The target was the bacterial flagellar secretion chaperone FliS.

Target sequence: MFEPQEGYDAYQFAATQAKAASADPHQLVLMLMDGLLDEIARAEGHILARQYERKGQSINKCLQILGGLDSALDMDKGGELASNLHRLYDYCGQRLFEISVANDVAGFAEVRRILLELKEGWEAMARHPR

Starting nanobody, numbered sequentially along the chain: QVQLVESGGGLVQAGGSLRLSCAASGFTVLLAAMTWYRQAPGKEREWVAAIRLKSGKTHYADSVKGRFTISRDNAKNTVYLQMNSLKPEDTAVYYCNVDVYSYWRNILDYWGQGTQVTVSA

The predicted pose of the binder on its target:
């Protein structure tokens, strides 16, 4: 039926994806990036509060969002940009997992910086769609 | 069926040693990391040590560095926590947590039921 799912409610994720599907492609990406940044902040707060089960849930949601961003890439038609984004999403996922394993709160700064730069680039693309 | 079984807990005098085991079964072929936490009665859960299963990279809480060693046996999907120079403040239930890579690009975490470690003065 379904494979092992994370602690994030599958109905909640599906509802978010359905709502986002009504937006243009650039708005979808921005919505997911905002959600990702929010979950990173929650994971940080949970580590600081020693709520390690909740931290695991928040990190898992981050990885789901990154998976959604990555699966939306058109690797057949997106060329070098799609490949670069895939590598960046993969890097962020790996870093978030490493941060989570070691409870390394300081590590979030790098991931947050990368995502903010990507968000800025996507905001610029929304003004000049290609 | 996914299962984590901790073992090796018990009663030991201060200065003694124990070796905990966490055996994972029923998981997919790729386990990503295994982590030990502990919780003493009336206290918040505390992170102890972690190991990345592919690379073998280890991480330790400051309170246990130099006394505890985490290691792995990937063939048995088992992680060990060697605890030396035990102190009464190490008394706690020790929990194993495992992170696995799922089919849907998620990392899921699973928790064991815990094993009691008691260090007498």
């Amino acid at each position: 039926m379904f494979e092992p799912q994370e602690g994030y409610d599958a109905y909640q994720f599906a509802a978010t994806q359905a709502k986002a599907a009504s937006a243009d492609p650039h708005q979808l990406v921005l919505m997911l990036m905002d959600g990702l940044l929010d979950e990173i902040a929650r994971a940080e707060g949970h580590i600081l509060a020693r709520q390690y089960e909740r931290k695991g849930q928040s990190i898992n949601k981050c990885l789901q969002i990154l998976g959604g961003l990555d699966s939306a890439l058109d690797m057949d038609k997106g060329g070098e940009l799609a490949s670069n984004l895939h590598r960046l999403y993969d890097y962020c996922g790996q870093r978030l997992f490493e941060i989570s394993v070691a409870n390394d709160v300081a590590g979030f700064a790098e991931v947050r910086r990368i995502l903010l730069e990507l968000k800025e680039g996507w905001e610029a693309m929304a003004r000049h769609p290609r | 069926q996914v299962q984590l079984v901790e073992s090796g807990g018990g009663l030991v005098q201060a200065g003694g040693s124990l070796r905990l085991s966490c055996a994972a079964s029923g998981f997919t072929v790729l386990l990503a990391a295994m982590t030990w936490y502990r919780q003493a009665p009336g206290k918040e859960r505390e992170w102890v040590a972690a190991i990345r299963l592919k690379s073998g990279k280890t991480h330790y809480a400051d309170s246990v560095k130099g006394r505890f060693t985490i290691s792995r046996d990937n063939a048995k999907n088992t992680v060990y926590l060697q605890m030396n120079s035990l102190k009464p403040e190490d008394t706690a239930v020790y929990y194993c947590n495992v992170d696995v890579y799922s089919y849907w690009r998620n990392i899921l975490d699973y928790w064991g039921q815990g094993t009691q470690v008691t260090v007498s003065a």

All structures and outcomes were computed predictions, with nothing measured experimentally.

## Trial 1: position 103

Threonine in place of the binder's Tyr103, in CDR3, ranked higher than the starting design and became the current lead. Neither side chain made consistent contact with FliS, so the contacts did not explain the gain.

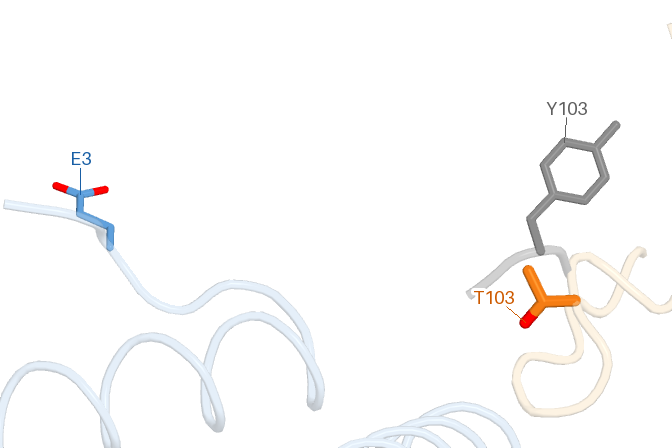
Threonine (orange) in place of binder Tyr103 (gray), with target Glu3 (blue). The close-ups each come from a single predicted structure, whose polar contacts are dashed; some don't hold up in repeat predictions, and the text doesn't count them.

## Trial 2: position 105

Tryptophan in place of Arg105, in CDR3, ranked far lower than the current lead and was dropped. Arginine had rested against target Asp70, whereas the tryptophan variant could not be placed reliably on FliS, leaving no new contacts to interpret.

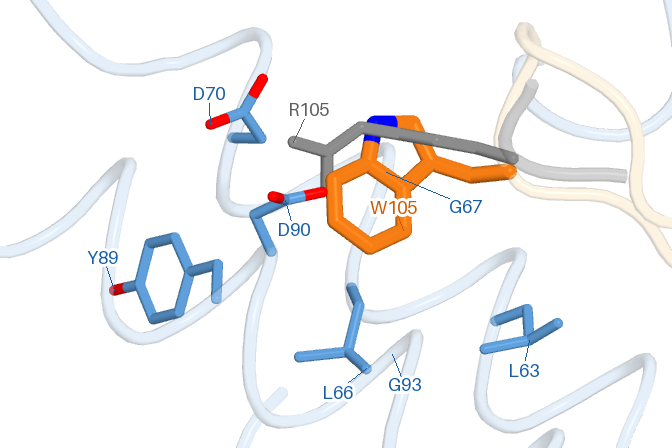
Tryptophan in place of binder Arg105, with target residues including Leu63, Asp70, Tyr89 and Asp90.

## Trial 3: position 52

With phenylalanine in place of Arg52, in CDR2, the design ranked higher and became the current lead. Arginine had lain against target Phe97 and Val101 and formed a salt bridge with Glu98. Phenylalanine gave up the bridge but packed against all three, suggesting that this largely hydrophobic stretch of helix suited a nonpolar ring better than a charge.

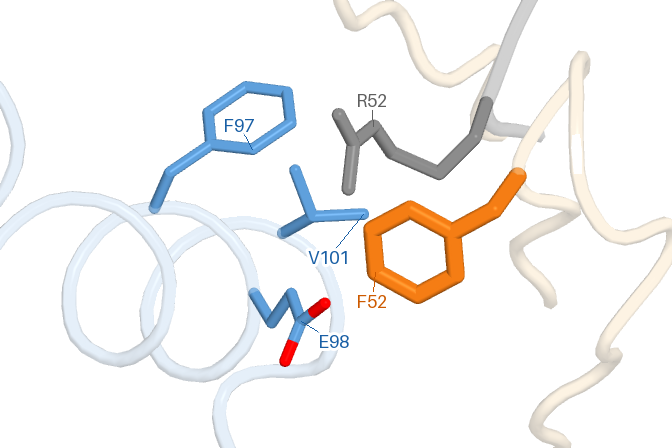
Phenylalanine in place of binder Arg52, with target Phe97, Glu98 and Val101.

## Trial 4: position 105

Lysine in place of the binder's Arg105 ranked about level with the current lead and was not adopted. Arginine had formed salt bridges with target Asp70 and Asp90, and lysine kept only the latter. The Asp70 bridge therefore seemed to contribute little.

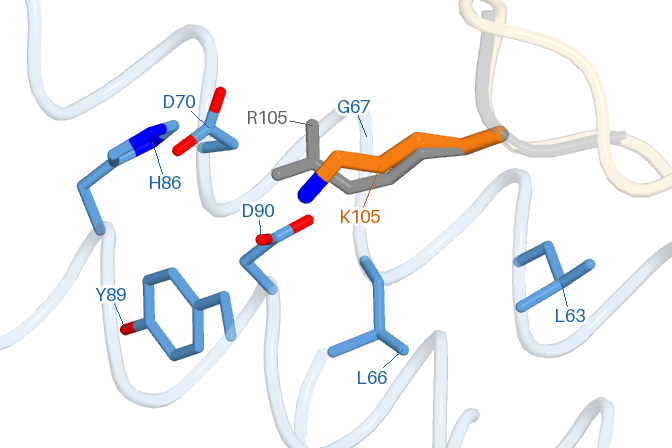
Lysine in place of binder Arg105, with target residues including Asp70 and Asp90.

## Trial 5: position 52

Leucine in place of the binder's Phe52 ranked lower, so phenylalanine stayed. Leucine still met target Glu98 and Val101 but lost Phe97. Hydrophobicity alone appeared insufficient without the reach and flat face of a ring.

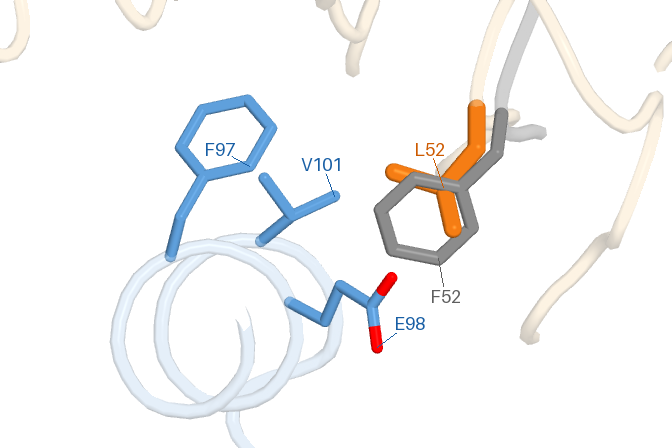
Leucine in place of binder Phe52, with target Phe97, Glu98 and Val101.

## Trial 6: positions 100, 104 and 106

CDR3 received alanine in place of Val100, tyrosine in place of Trp104 and glycine in place of Asn106. The combination ranked far lower and was discarded.

Position 100 had no regular target contact before or after. Trp104 had grazed target Phe2, Glu3 and Pro4, while tyrosine sat against target Gly67 and hydrogen-bonded to Asp70. Glycine lost the asparagine's hydrogen bond to target Glu6 and only brushed Asn60. The salt bridge from binder Arg105 to target Asp90 also disappeared. A looser, rearranged loop may have been responsible, but no replacement could be singled out.

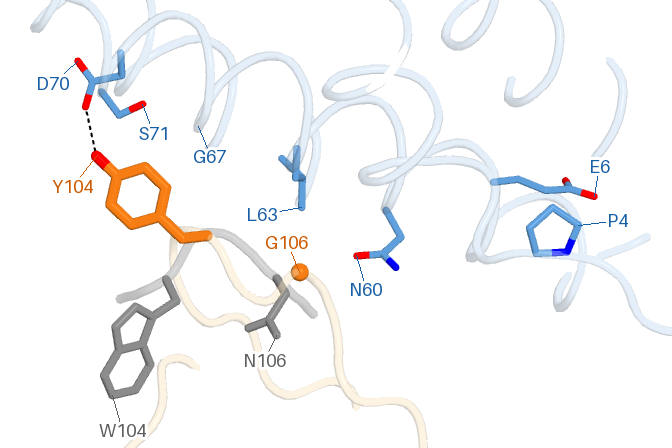
Tyrosine in place of binder Trp104 and glycine in place of Asn106, with target residues including Glu6, Asn60, Gly67 and Asp70.

## Trial 7: positions 52, 101 and 108

A binder with glutamine in place of Phe52, leucine in place of Tyr101 and valine in place of Leu108 ranked lower and was set aside.

Glutamine lost target Phe97 and only skimmed Glu98 and Val101. In CDR3, Tyr101 had packed against target Leu63, Gly93 and Phe97, and Leu108 against target Phe2, but neither successor held a contact. Binder Asn106 gained a hydrogen bond to target Asn60, while Arg105 lost its bridge to target Asp90. Reduced packing was a plausible cause, though each replacement's share was unknown.

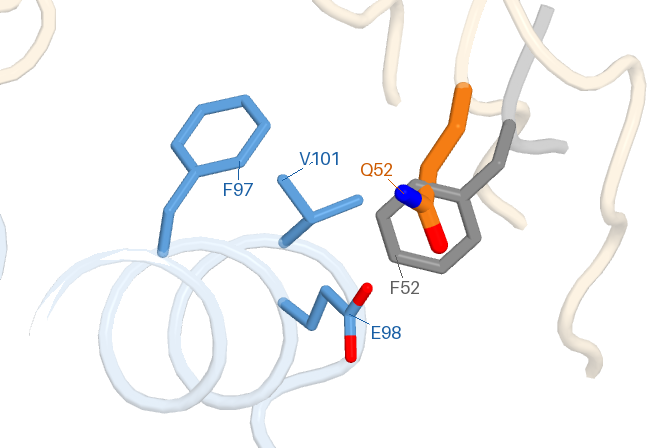
Glutamine in place of binder Phe52, with target Phe97, Glu98 and Val101.

## Trial 8: position 105

Glutamate in place of the binder's Arg105 ranked lower, leaving the current lead unchanged. The bridges to target Asp70 and Asp90 gave way to a faint contact with Gln64, probably because the aspartates repelled the new negative charge. Binder Trp104 settled against target Gly67 and Asp70 without making up the loss.

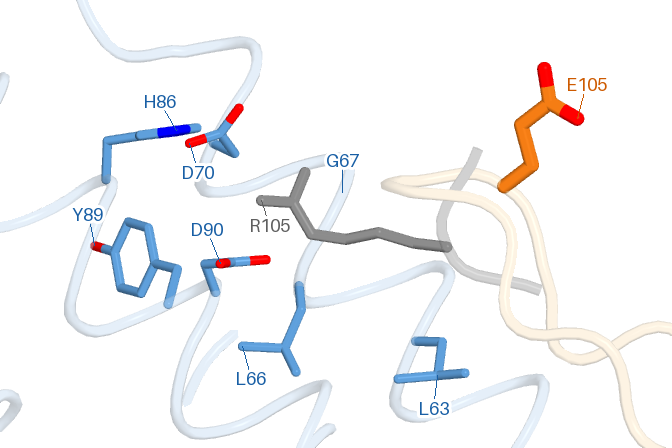
Glutamate in place of binder Arg105, with target residues including Gly67, Asp70 and Asp90.

## Trial 9: position 52

With lysine in place of the binder's Phe52, the design ranked far lower and was dropped. No dependable bound arrangement emerged. A flexible, charged chain presumably could not reproduce the ring's fit against target Phe97, Glu98 and Val101.

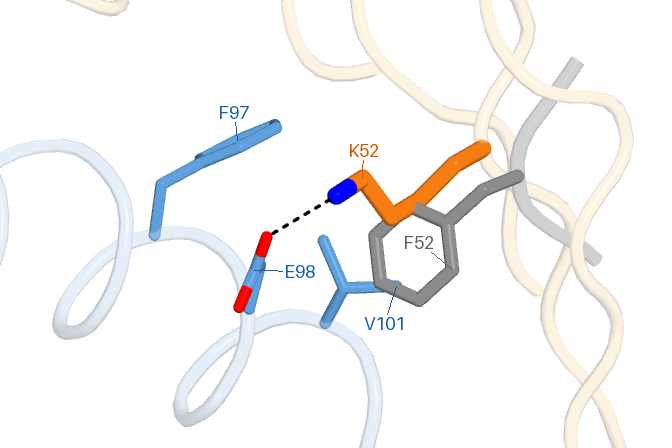
Lysine in place of binder Phe52, with target Phe97, Glu98 and Val101.

## Trial 10: position 101

Tryptophan in place of the binder's Tyr101 ranked lower and was not kept. It retained contact with target Leu63, Gly93 and Phe97 and added Gln94, but binder Arg105 lost its bridge to target Asp90. The larger ring may have disturbed the neighboring part of CDR3.

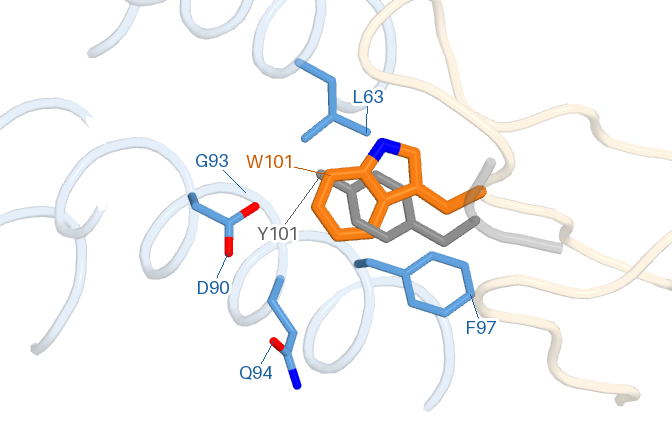
Tryptophan in place of binder Tyr101, with target Leu63, Asp90, Gly93, Gln94 and Phe97.

## Trial 11: position 31

Asparagine in place of Leu31, in CDR1, ranked higher and was carried forward. Leucine had leaned on target Phe97, whereas asparagine hydrogen-bonded to target Gln94. Pairing with a polar neighbor seemed more useful than further covering Phe97, which other binder residues already contacted.

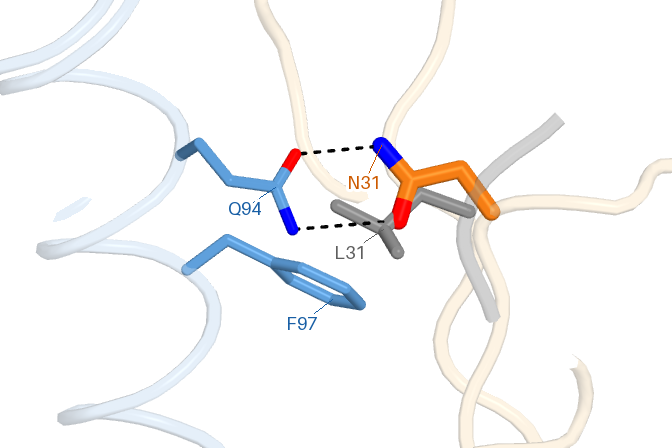
Asparagine in place of binder Leu31, with target Gln94 and Phe97.

## Trial 12: position 105

Tryptophan in place of the binder's Arg105 was tried again. It ranked higher and became the current lead. The bridges to target Asp70 and Asp90 were exchanged for broad packing against Leu63, Leu66, Gly67, Asp70, Tyr89 and Asp90, and binder Asn106 gained a hydrogen bond to target Asn60. The large ring probably suited the space beside Gly67, which has no side chain.

The same replacement had ranked far lower in trial 2, before the binder carried Phe52 and Asn31. One or both may have steadied an arrangement that could accommodate tryptophan.

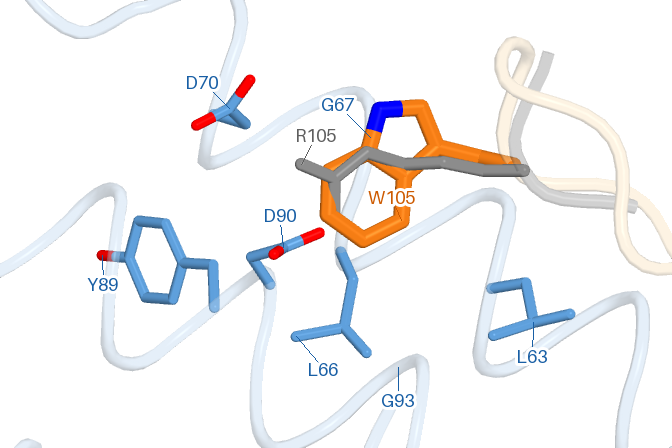
Tryptophan in place of binder Arg105, with target residues including Leu63, Leu66, Gly67 and Tyr89.

## Trial 13: positions 99, 108 and 109

Alanine in place of Asp99, aspartate in place of Leu108 and glutamate in place of Asp109, all in CDR3, together ranked higher and entered the current lead.

Asp99 had pressed against target Phe97, while alanine lightly touched target Phe97 and Val101. Position 108 had no lasting contact either way, and Glu109 just reached target Gly56. Removing a charge beside a hydrophobic patch may have helped, but these sparse contacts explained little and no replacement was tested alone.

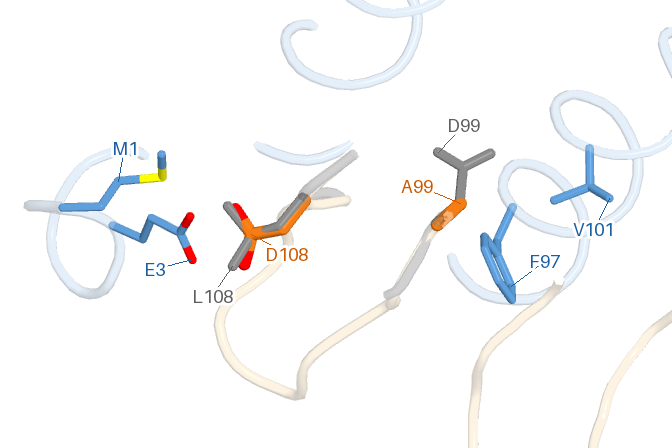
Alanine in place of binder Asp99 and aspartate in place of Leu108, with target Met1, Glu3, Phe97 and Val101.

## Trial 14: position 101

Glycine in place of the binder's Tyr101 ranked far lower, and tyrosine stayed. Packing against target Leu63, Gly93, Gln94 and Phe97 shrank to a marginal contact with Phe97. Binder Asn31 and Asn106 also lost their respective hydrogen bonds to target Gln94 and Asn60, suggesting that the ring both covered the target and supported nearby loops.

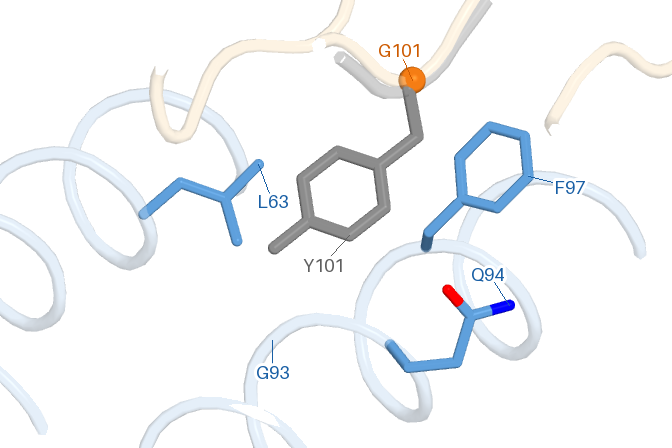
Glycine in place of binder Tyr101, with target Leu63, Gly93, Gln94 and Phe97.

## Trial 15: position 52

With tyrosine in place of the binder's Phe52, the design ranked lower and was not retained. The ring still met target Phe97, Glu98 and Val101, and tyrosine added a hydrogen bond to the Glu98 backbone. Binder Trp47 gained contact with target Asn103, and Trp105 traded target Asp70 for Gly93. However, binder Asn31 lost contact with target Phe97, and Asn106 lost its bond to target Asn60. Accommodating the hydroxyl may have shifted the binder at a net cost.

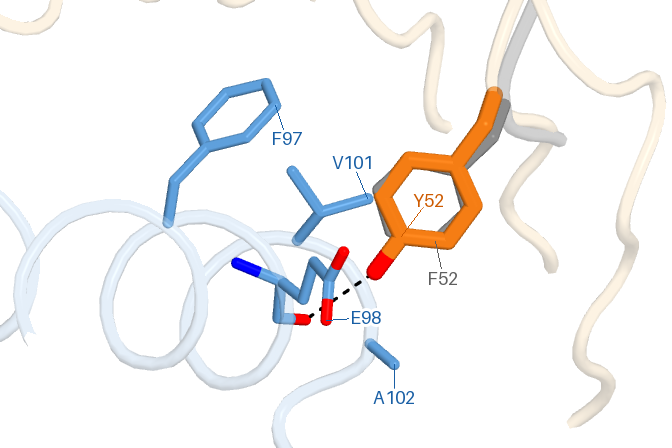
Tyrosine in place of binder Phe52, with target Phe97, Glu98, Val101 and Ala102.

## Final design

The design from trial 13 was the best overall and ranked far higher than the start. It carried the replacements Asn31, Phe52, Ala99, Thr103, Trp105, Asp108 and Glu109.

Final sequence: QVQLVESGGGLVQAGGSLRLSCAASGFTVLNAAMTWYRQAPGKEREWVAAIFLKSGKTHYADSVKGRFTISRDNAKNTVYLQMNSLKPEDTAVYYCNVAVYSTWWNIDEYWGQGTQVTVSA

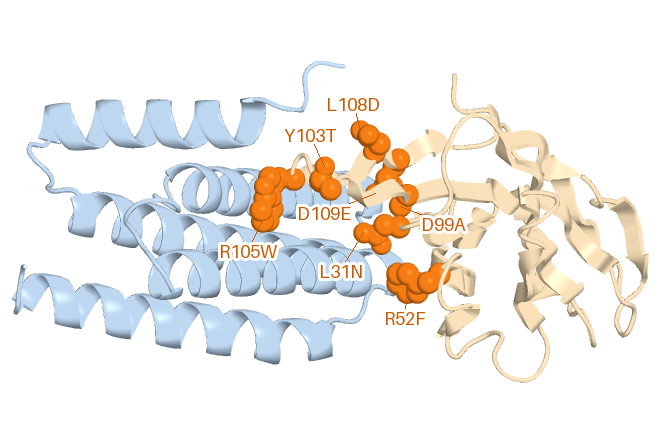
The final complex, with FliS pale blue, the binder pale orange and side chains that differ from the start as orange spheres.

The predictions favored an interface built on aromatic binder residues. Phenylalanine at 52 covered target Phe97, Glu98 and Val101, and tyrosine at 101 spanned target Leu63, Gly93, Gln94 and Phe97. Tryptophan at 105 lay against target Leu63, Leu66, Gly67, Asp70 and Tyr89, though it was favored only in the binder already carrying Phe52 and Asn31. Around these rings, binder asparagines at 31 and 106 supplied hydrogen bonds to target Gln94 and Asn60. Among binder residues never varied, Ile107 met target Leu63 and Phe97, and framework Tyr37 and Trp47 met target Tyr52.

The predictions disfavored a charged side chain, leucine or tyrosine at binder position 52, glycine or tryptophan at 101, and a negative charge at 105 near the target's aspartates.